Shaping a nanobody against an isochorismatase-like protein

An arginine sits on a helix of our target, an isochorismatase-like domain-containing protein from the fungal order Hypocreales. Its side chain is a flexible carbon stem with a positively charged tip, and the surrounding surface mixes small, polar and oily residues. We follow a 113-residue nanobody through rounds of swaps against this protein, each made on the best design so far, called the parent. The structures, and every verdict on whether a swap helps, hurts or changes nothing, come from computation rather than experiment.

The target: MSSKTNTADAHPPAKTALLLLDYQNYIVNMINPPEVQSKVVDSVAALLKAAREASAPIFHCHIDFETEPVPTSKLTDRWESALKPMLASSPEQGQEWPTLTPPSTAAANEHTVTKRPGCVSAMKSKDILSLLRDKYEVESIVMCGLITSGALVSTAREAADLGFVTTVVEDGCWDYNSDAHRVVIDSVVPMTAWVASLEEALKIYKI

The starting nanobody: QVQLVESGGGLVQPGRSLRLSCAASGYDFDYYDMAWYRQAPGKQRELVASILSDGITGYADSVKGRFTISRDNGKNTVYLQMNSLKPEDTAVYYCNVIDLNYWGQGTQVTVSS

Residues are numbered sequentially along each chain, with no antibody numbering scheme. CDR1, CDR2 and CDR3 are the nanobody's variable loops.

The starting design has no reliable predicted placement on the target, so we can't say what its CDR3 residue Asp99 touches. What happens to binding with D99E? Predicted binding increases. Glu99 lies against the target's Arg78 and forms a salt bridge with it. Glutamate has the same charge as aspartate but is one carbon longer, and that reach probably lets the opposite charges meet. This design becomes the parent.

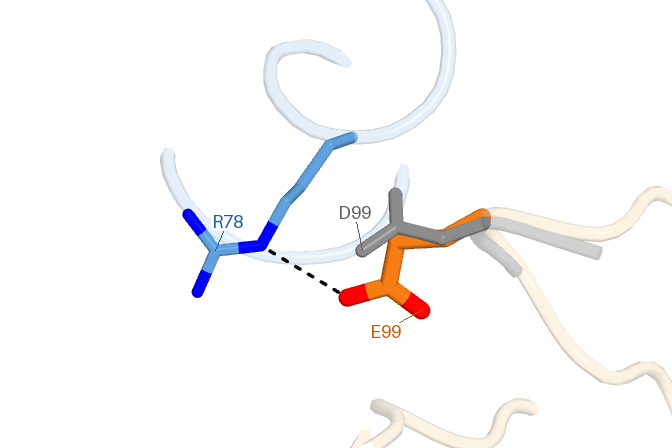
D99E beside the target's Arg78, with the old side chain in gray, the new one in orange and target residues in blue. Throughout, dashed lines are the polar contacts of just the one model drawn; only those that persist from model to model count as bonds in the text.

In the binder's CDR2, Ile56 rests on the target's Tyr26 and Met86. Does I56L disrupt the association? No, it is predicted to promote it. Leu56 keeps those partners and also reaches the target's Gln93. Leucine is similarly oily but branches farther from the backbone, a shape that seems to fit this patch better. The swap is kept.

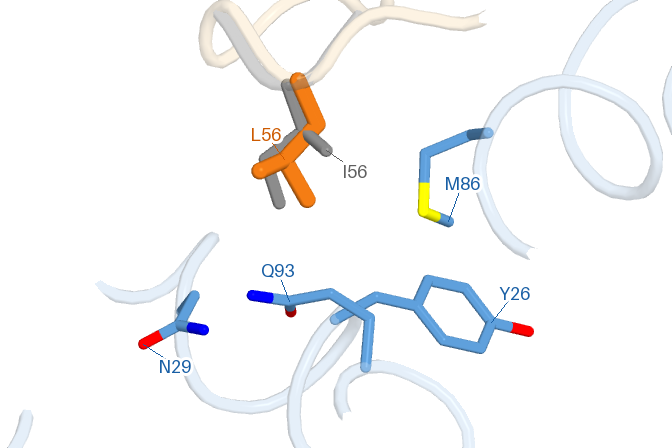
I56L among the target's Tyr26, Asn29, Met86 and Gln93.

Leu52, in the same loop, sits against the target's Ala82 and Met86. Would L52V hurt the binder's grip? No, predicted binding holds about steady. The nanobody is modelled in a different pose, however, with Val52 against the target's Tyr176, so the tie doesn't show that valine can do leucine's job. The parent keeps Leu52.

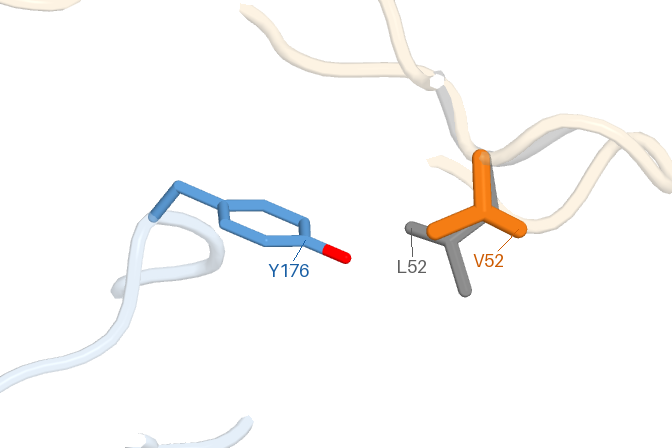
L52V near the target's Tyr176, with the old binder laid onto the new pose.

The binder's Tyr31, in CDR1, leans on Tyr176 in a target loop. How does binding respond to Y31N? It is predicted to drop sharply, and the variant finds no convincing placement. A small amide offers little of the broad surface of an aromatic ring, which is likely what this loop needs. Tyr31 stays.

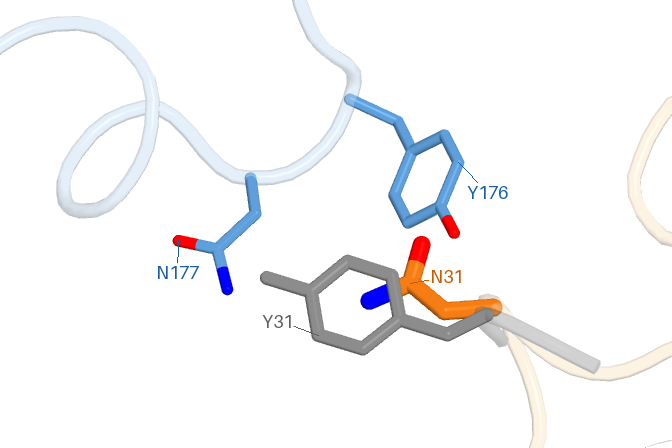
Y31N by the target's Tyr176 and Asn177, with the variant laid onto the parent's pose.

Ser50 in the binder's CDR2 makes a hydrogen bond to the backbone of the target's Ser81. Does S50L disturb the association? Yes, the prediction is far worse, and no dependable pose emerges. Leucine's side chain cannot make that bond, and it is probably too bulky for a spot so close to the helix. The swap is dropped.

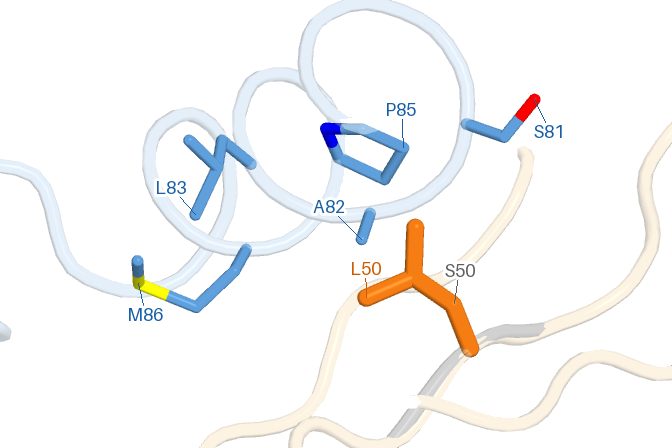
S50L laid onto the parent's pose, near the target's Ser81, Ala82, Leu83, Pro85 and Met86.

Further along CDR2, Asp54 only grazes the target's Tyr26, Asn29 and Met30. Would D54N loosen the grip? No, the modelled grip improves. Asn54 forms a hydrogen bond to the backbone of Tyr26. Asparagine is about the size of aspartate, but it is neutral and its side chain can donate a hydrogen bond, either of which may suit these uncharged neighbors. D54N joins D99E and I56L in the parent.

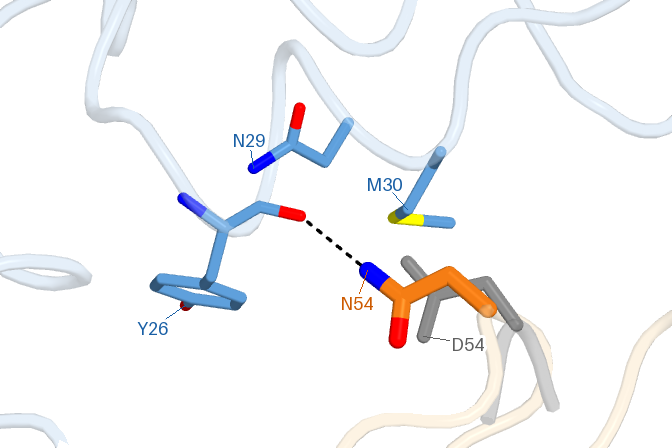
D54N next to the target's Tyr26, Asn29 and Met30.

This round changes both Ser50, with its bond to the target's Ser81 backbone, and Tyr59, a CDR2 residue that brushes the target's Pro85. What do S50M and Y59H do together? Predicted binding falls steeply, leaving no trustworthy pose. The effects can't be separated, though the earlier leucine result makes crowding at position 50 a reasonable suspect. Neither swap is carried forward.

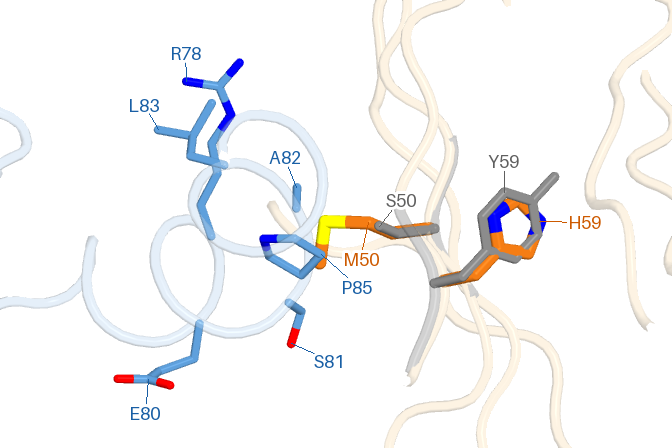
S50M and Y59H laid onto the parent's pose, with target residues including Arg78, Ser81, Ala82 and Pro85.

In the current parent, which carries Asn54, Leu52 still lies on the target's Ala82 and Met86. Does L52V disrupt the association in this setting? Yes, it is predicted to weaken. Val52 holds on to Met86 but loses Ala82. Valine appears too short to span both, which would also fit its departure from this patch in the earlier round. Leu52 remains.

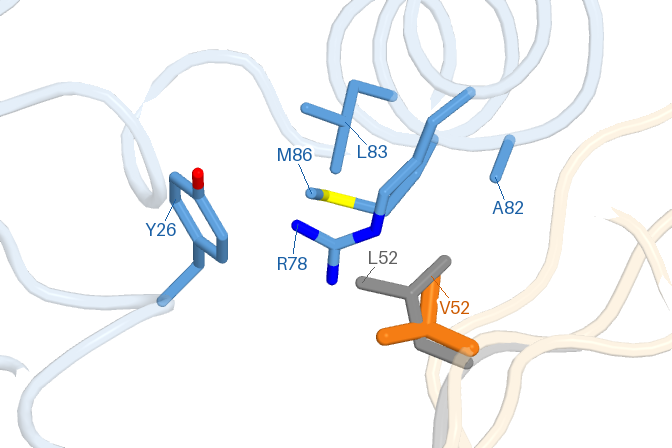
L52V with the target's Tyr26, Arg78, Ala82, Leu83 and Met86.

Next door in CDR2, Ser53 makes only glancing contact with the target's Met30. Would S53P hurt the grip? No, it is expected to strengthen it. Pro53 has no lasting contact with the target. Elsewhere, the binder's Asp33 settles against the target's Arg78, while Asn54 loses its bond to the target's Tyr26. These contacts don't clearly explain the gain, though proline restricts the backbone and may steady a useful loop shape. The parent takes on Pro53.

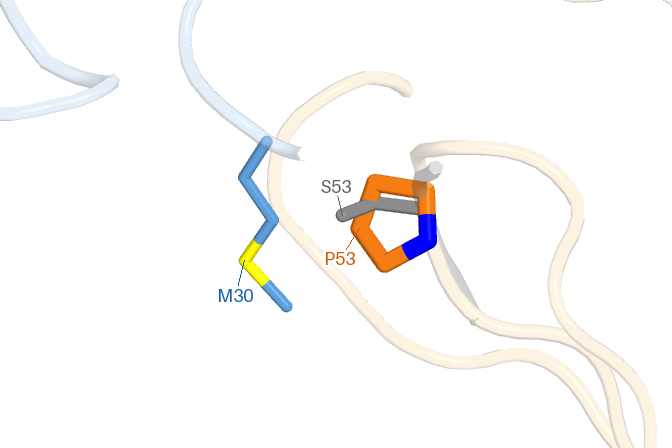
S53P and the target's Met30.

The binder's Ser50 still bonds to the backbone of the target's Ser81. What happens to binding with S50Q? It is predicted to decrease sharply, and the nanobody can no longer be placed with confidence. Glutamine can form hydrogen bonds, so polarity alone doesn't seem to be enough. Like leucine and methionine, it is much larger than serine, which suggests a shortage of room against the helix. Ser50 stays.

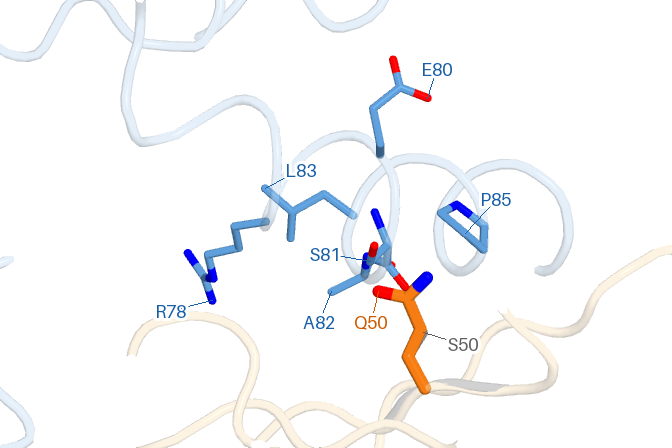
S50Q laid onto the parent's pose, near the target's Arg78, Glu80, Ser81, Ala82, Leu83 and Pro85.

Back in CDR1, Asp28 has no consistent partner, while Tyr31 lies against the target's Tyr176 and Asn177. Do D28T and Y31W together disrupt the association? No, computed binding rises. Trp31 keeps the same neighbors and adds a hydrogen bond to the Tyr176 backbone, while Thr28 finds no regular partner on the target. The binder's Asn54 regains its bond to the target's Tyr26, although Asp33 and Ile98 stop packing against the target's Arg78 and Ala82, respectively. Tryptophan's larger ring system and new bond are a plausible explanation, but neither swap is tested alone, so the credit belongs to the pair. Both are kept.

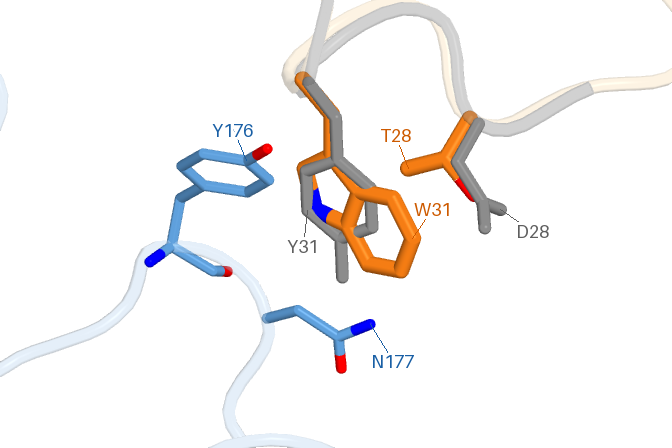
Y31W and D28T, with the target's Tyr176 and Asn177.

The binder's Trp31 now covers the target's Tyr176 and Asn177 and bonds to the backbone there. Would W31N hurt the grip? Yes, it is predicted to weaken it. Asn31 still touches Tyr176, but the hydrogen bond and the Asn177 contact are gone. Asparagine has now fallen short of both tyrosine and tryptophan, which points to a preference for a large ring at this position. The parent keeps Trp31.

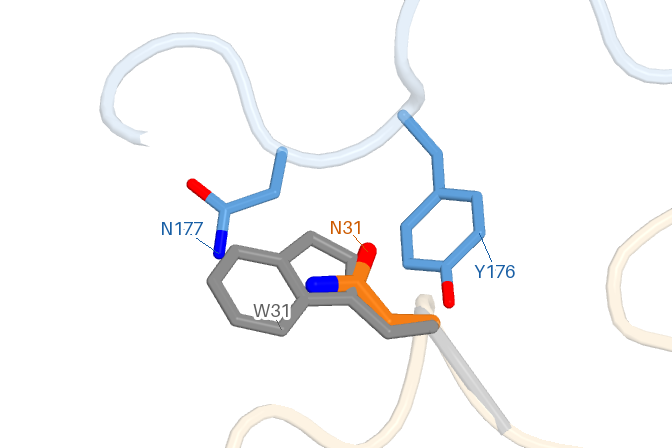
W31N beside the target's Tyr176 and Asn177.

Gly58, in the binder's CDR2, just skims the target's Pro85 and Met86. What does G58Y do to binding? Modelled binding drops a long way. Tyr58 presses on Pro85, and over in CDR3 the backbone of Glu99 loses a hydrogen bond to the target's Lys74. A large ring in place of glycine's hydrogen may nudge the nanobody out of position, with effects across the interface. The swap is set aside.

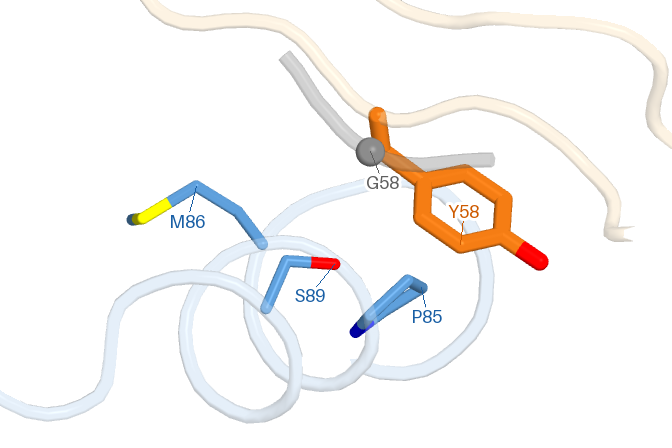
G58Y near the target's Pro85, Met86 and Ser89.

That leaves Gly58 in light contact with the target's Pro85 and Met86. Does G58V disturb the association? Yes, the predicted association is far weaker. Val58 sits against the target's Ala82, Pro85 and Met86, and the binder's Asp33 gains packing against the target's Arg78. But the binder's Asp33 and Ser50 both lose their packing on Ala82, and its Leu56 slips off the target's Tyr26. Even a modest side chain seems to act as a wedge here, making its own contacts at its neighbors' expense. Gly58 remains.

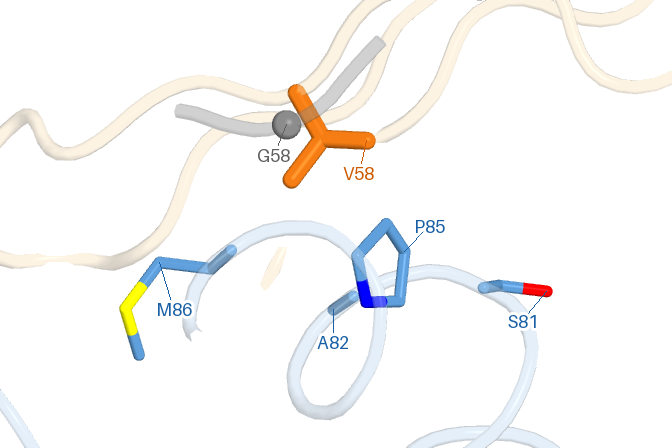
G58V among the target's Ser81, Ala82, Pro85 and Met86.

In the binder's CDR1, Asp33 forms a salt bridge with the target's Arg78 and rests on its Ala82. Would D33Q loosen the grip? Yes, predicted binding is much weaker. The nanobody shifts to a different pose, in which Gln33 has no lasting hold on the target. Glutamine is neutral and longer than aspartate, so the lost charge pairing is a likely cause, though size may also matter. The parent keeps Asp33.

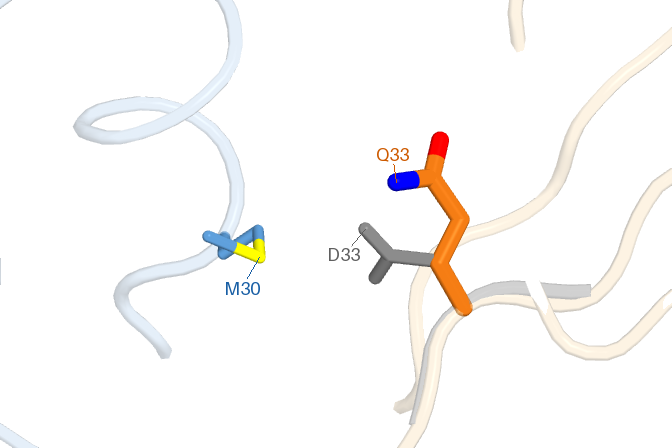
D33Q and the target's Met30, with the old binder laid onto the new pose.

The best design overall carries D28T, Y31W, S53P, D54N, I56L and D99E. It is predicted to bind far better than the starting nanobody, and its interface is modelled with confidence.

The final nanobody: QVQLVESGGGLVQPGRSLRLSCAASGYTFDWYDMAWYRQAPGKQRELVASILPNGLTGYADSVKGRFTISRDNGKNTVYLQMNSLKPEDTAVYYCNVIELNYWGQGTQVTVSS

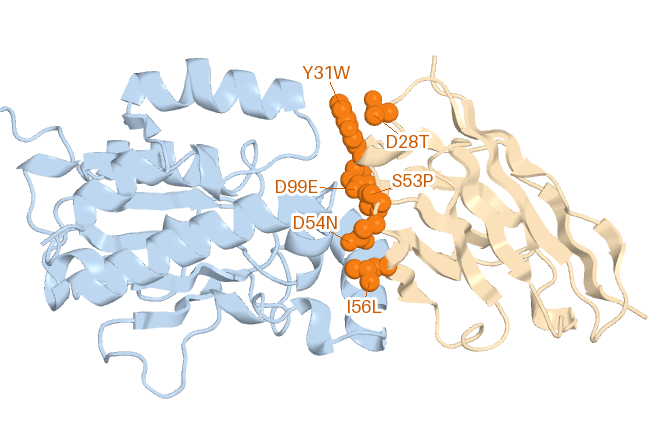
The whole final complex, with the target in pale blue, the binder in pale orange and the side chains that differ from the start as orange spheres.

So what does this target want from a binder? The predictions favor two acidic side chains around its Arg78: an aspartate at binder position 33 and the longer glutamate at 99, whose backbone also bonds to the target's Lys74. They favor leucines at 52 and 56, rather than valine and isoleucine respectively, over the oily patch formed by the target's Tyr26, Ala82 and Met86. At 31 they favor a large aromatic ring against the target's Tyr176 and Asn177, with tryptophan doing best in the company of Thr28. Neutral asparagine suits position 54, beside the target's Tyr26 backbone, and proline suits 53, perhaps by shaping the loop. The binder's Tyr37, Leu47 and Ile98 also meet the target around its Ser81, though no swap tests them.

Where the nanobody lies close to the target helix carrying Ser81 and Pro85, the predictions favor staying small, with serine at 50 and glycine at 58. The changes they most strongly disfavor are adding bulk at either of those spots, trading the ring at 31 for a small amide, and replacing the acid at 33 with neutral glutamine.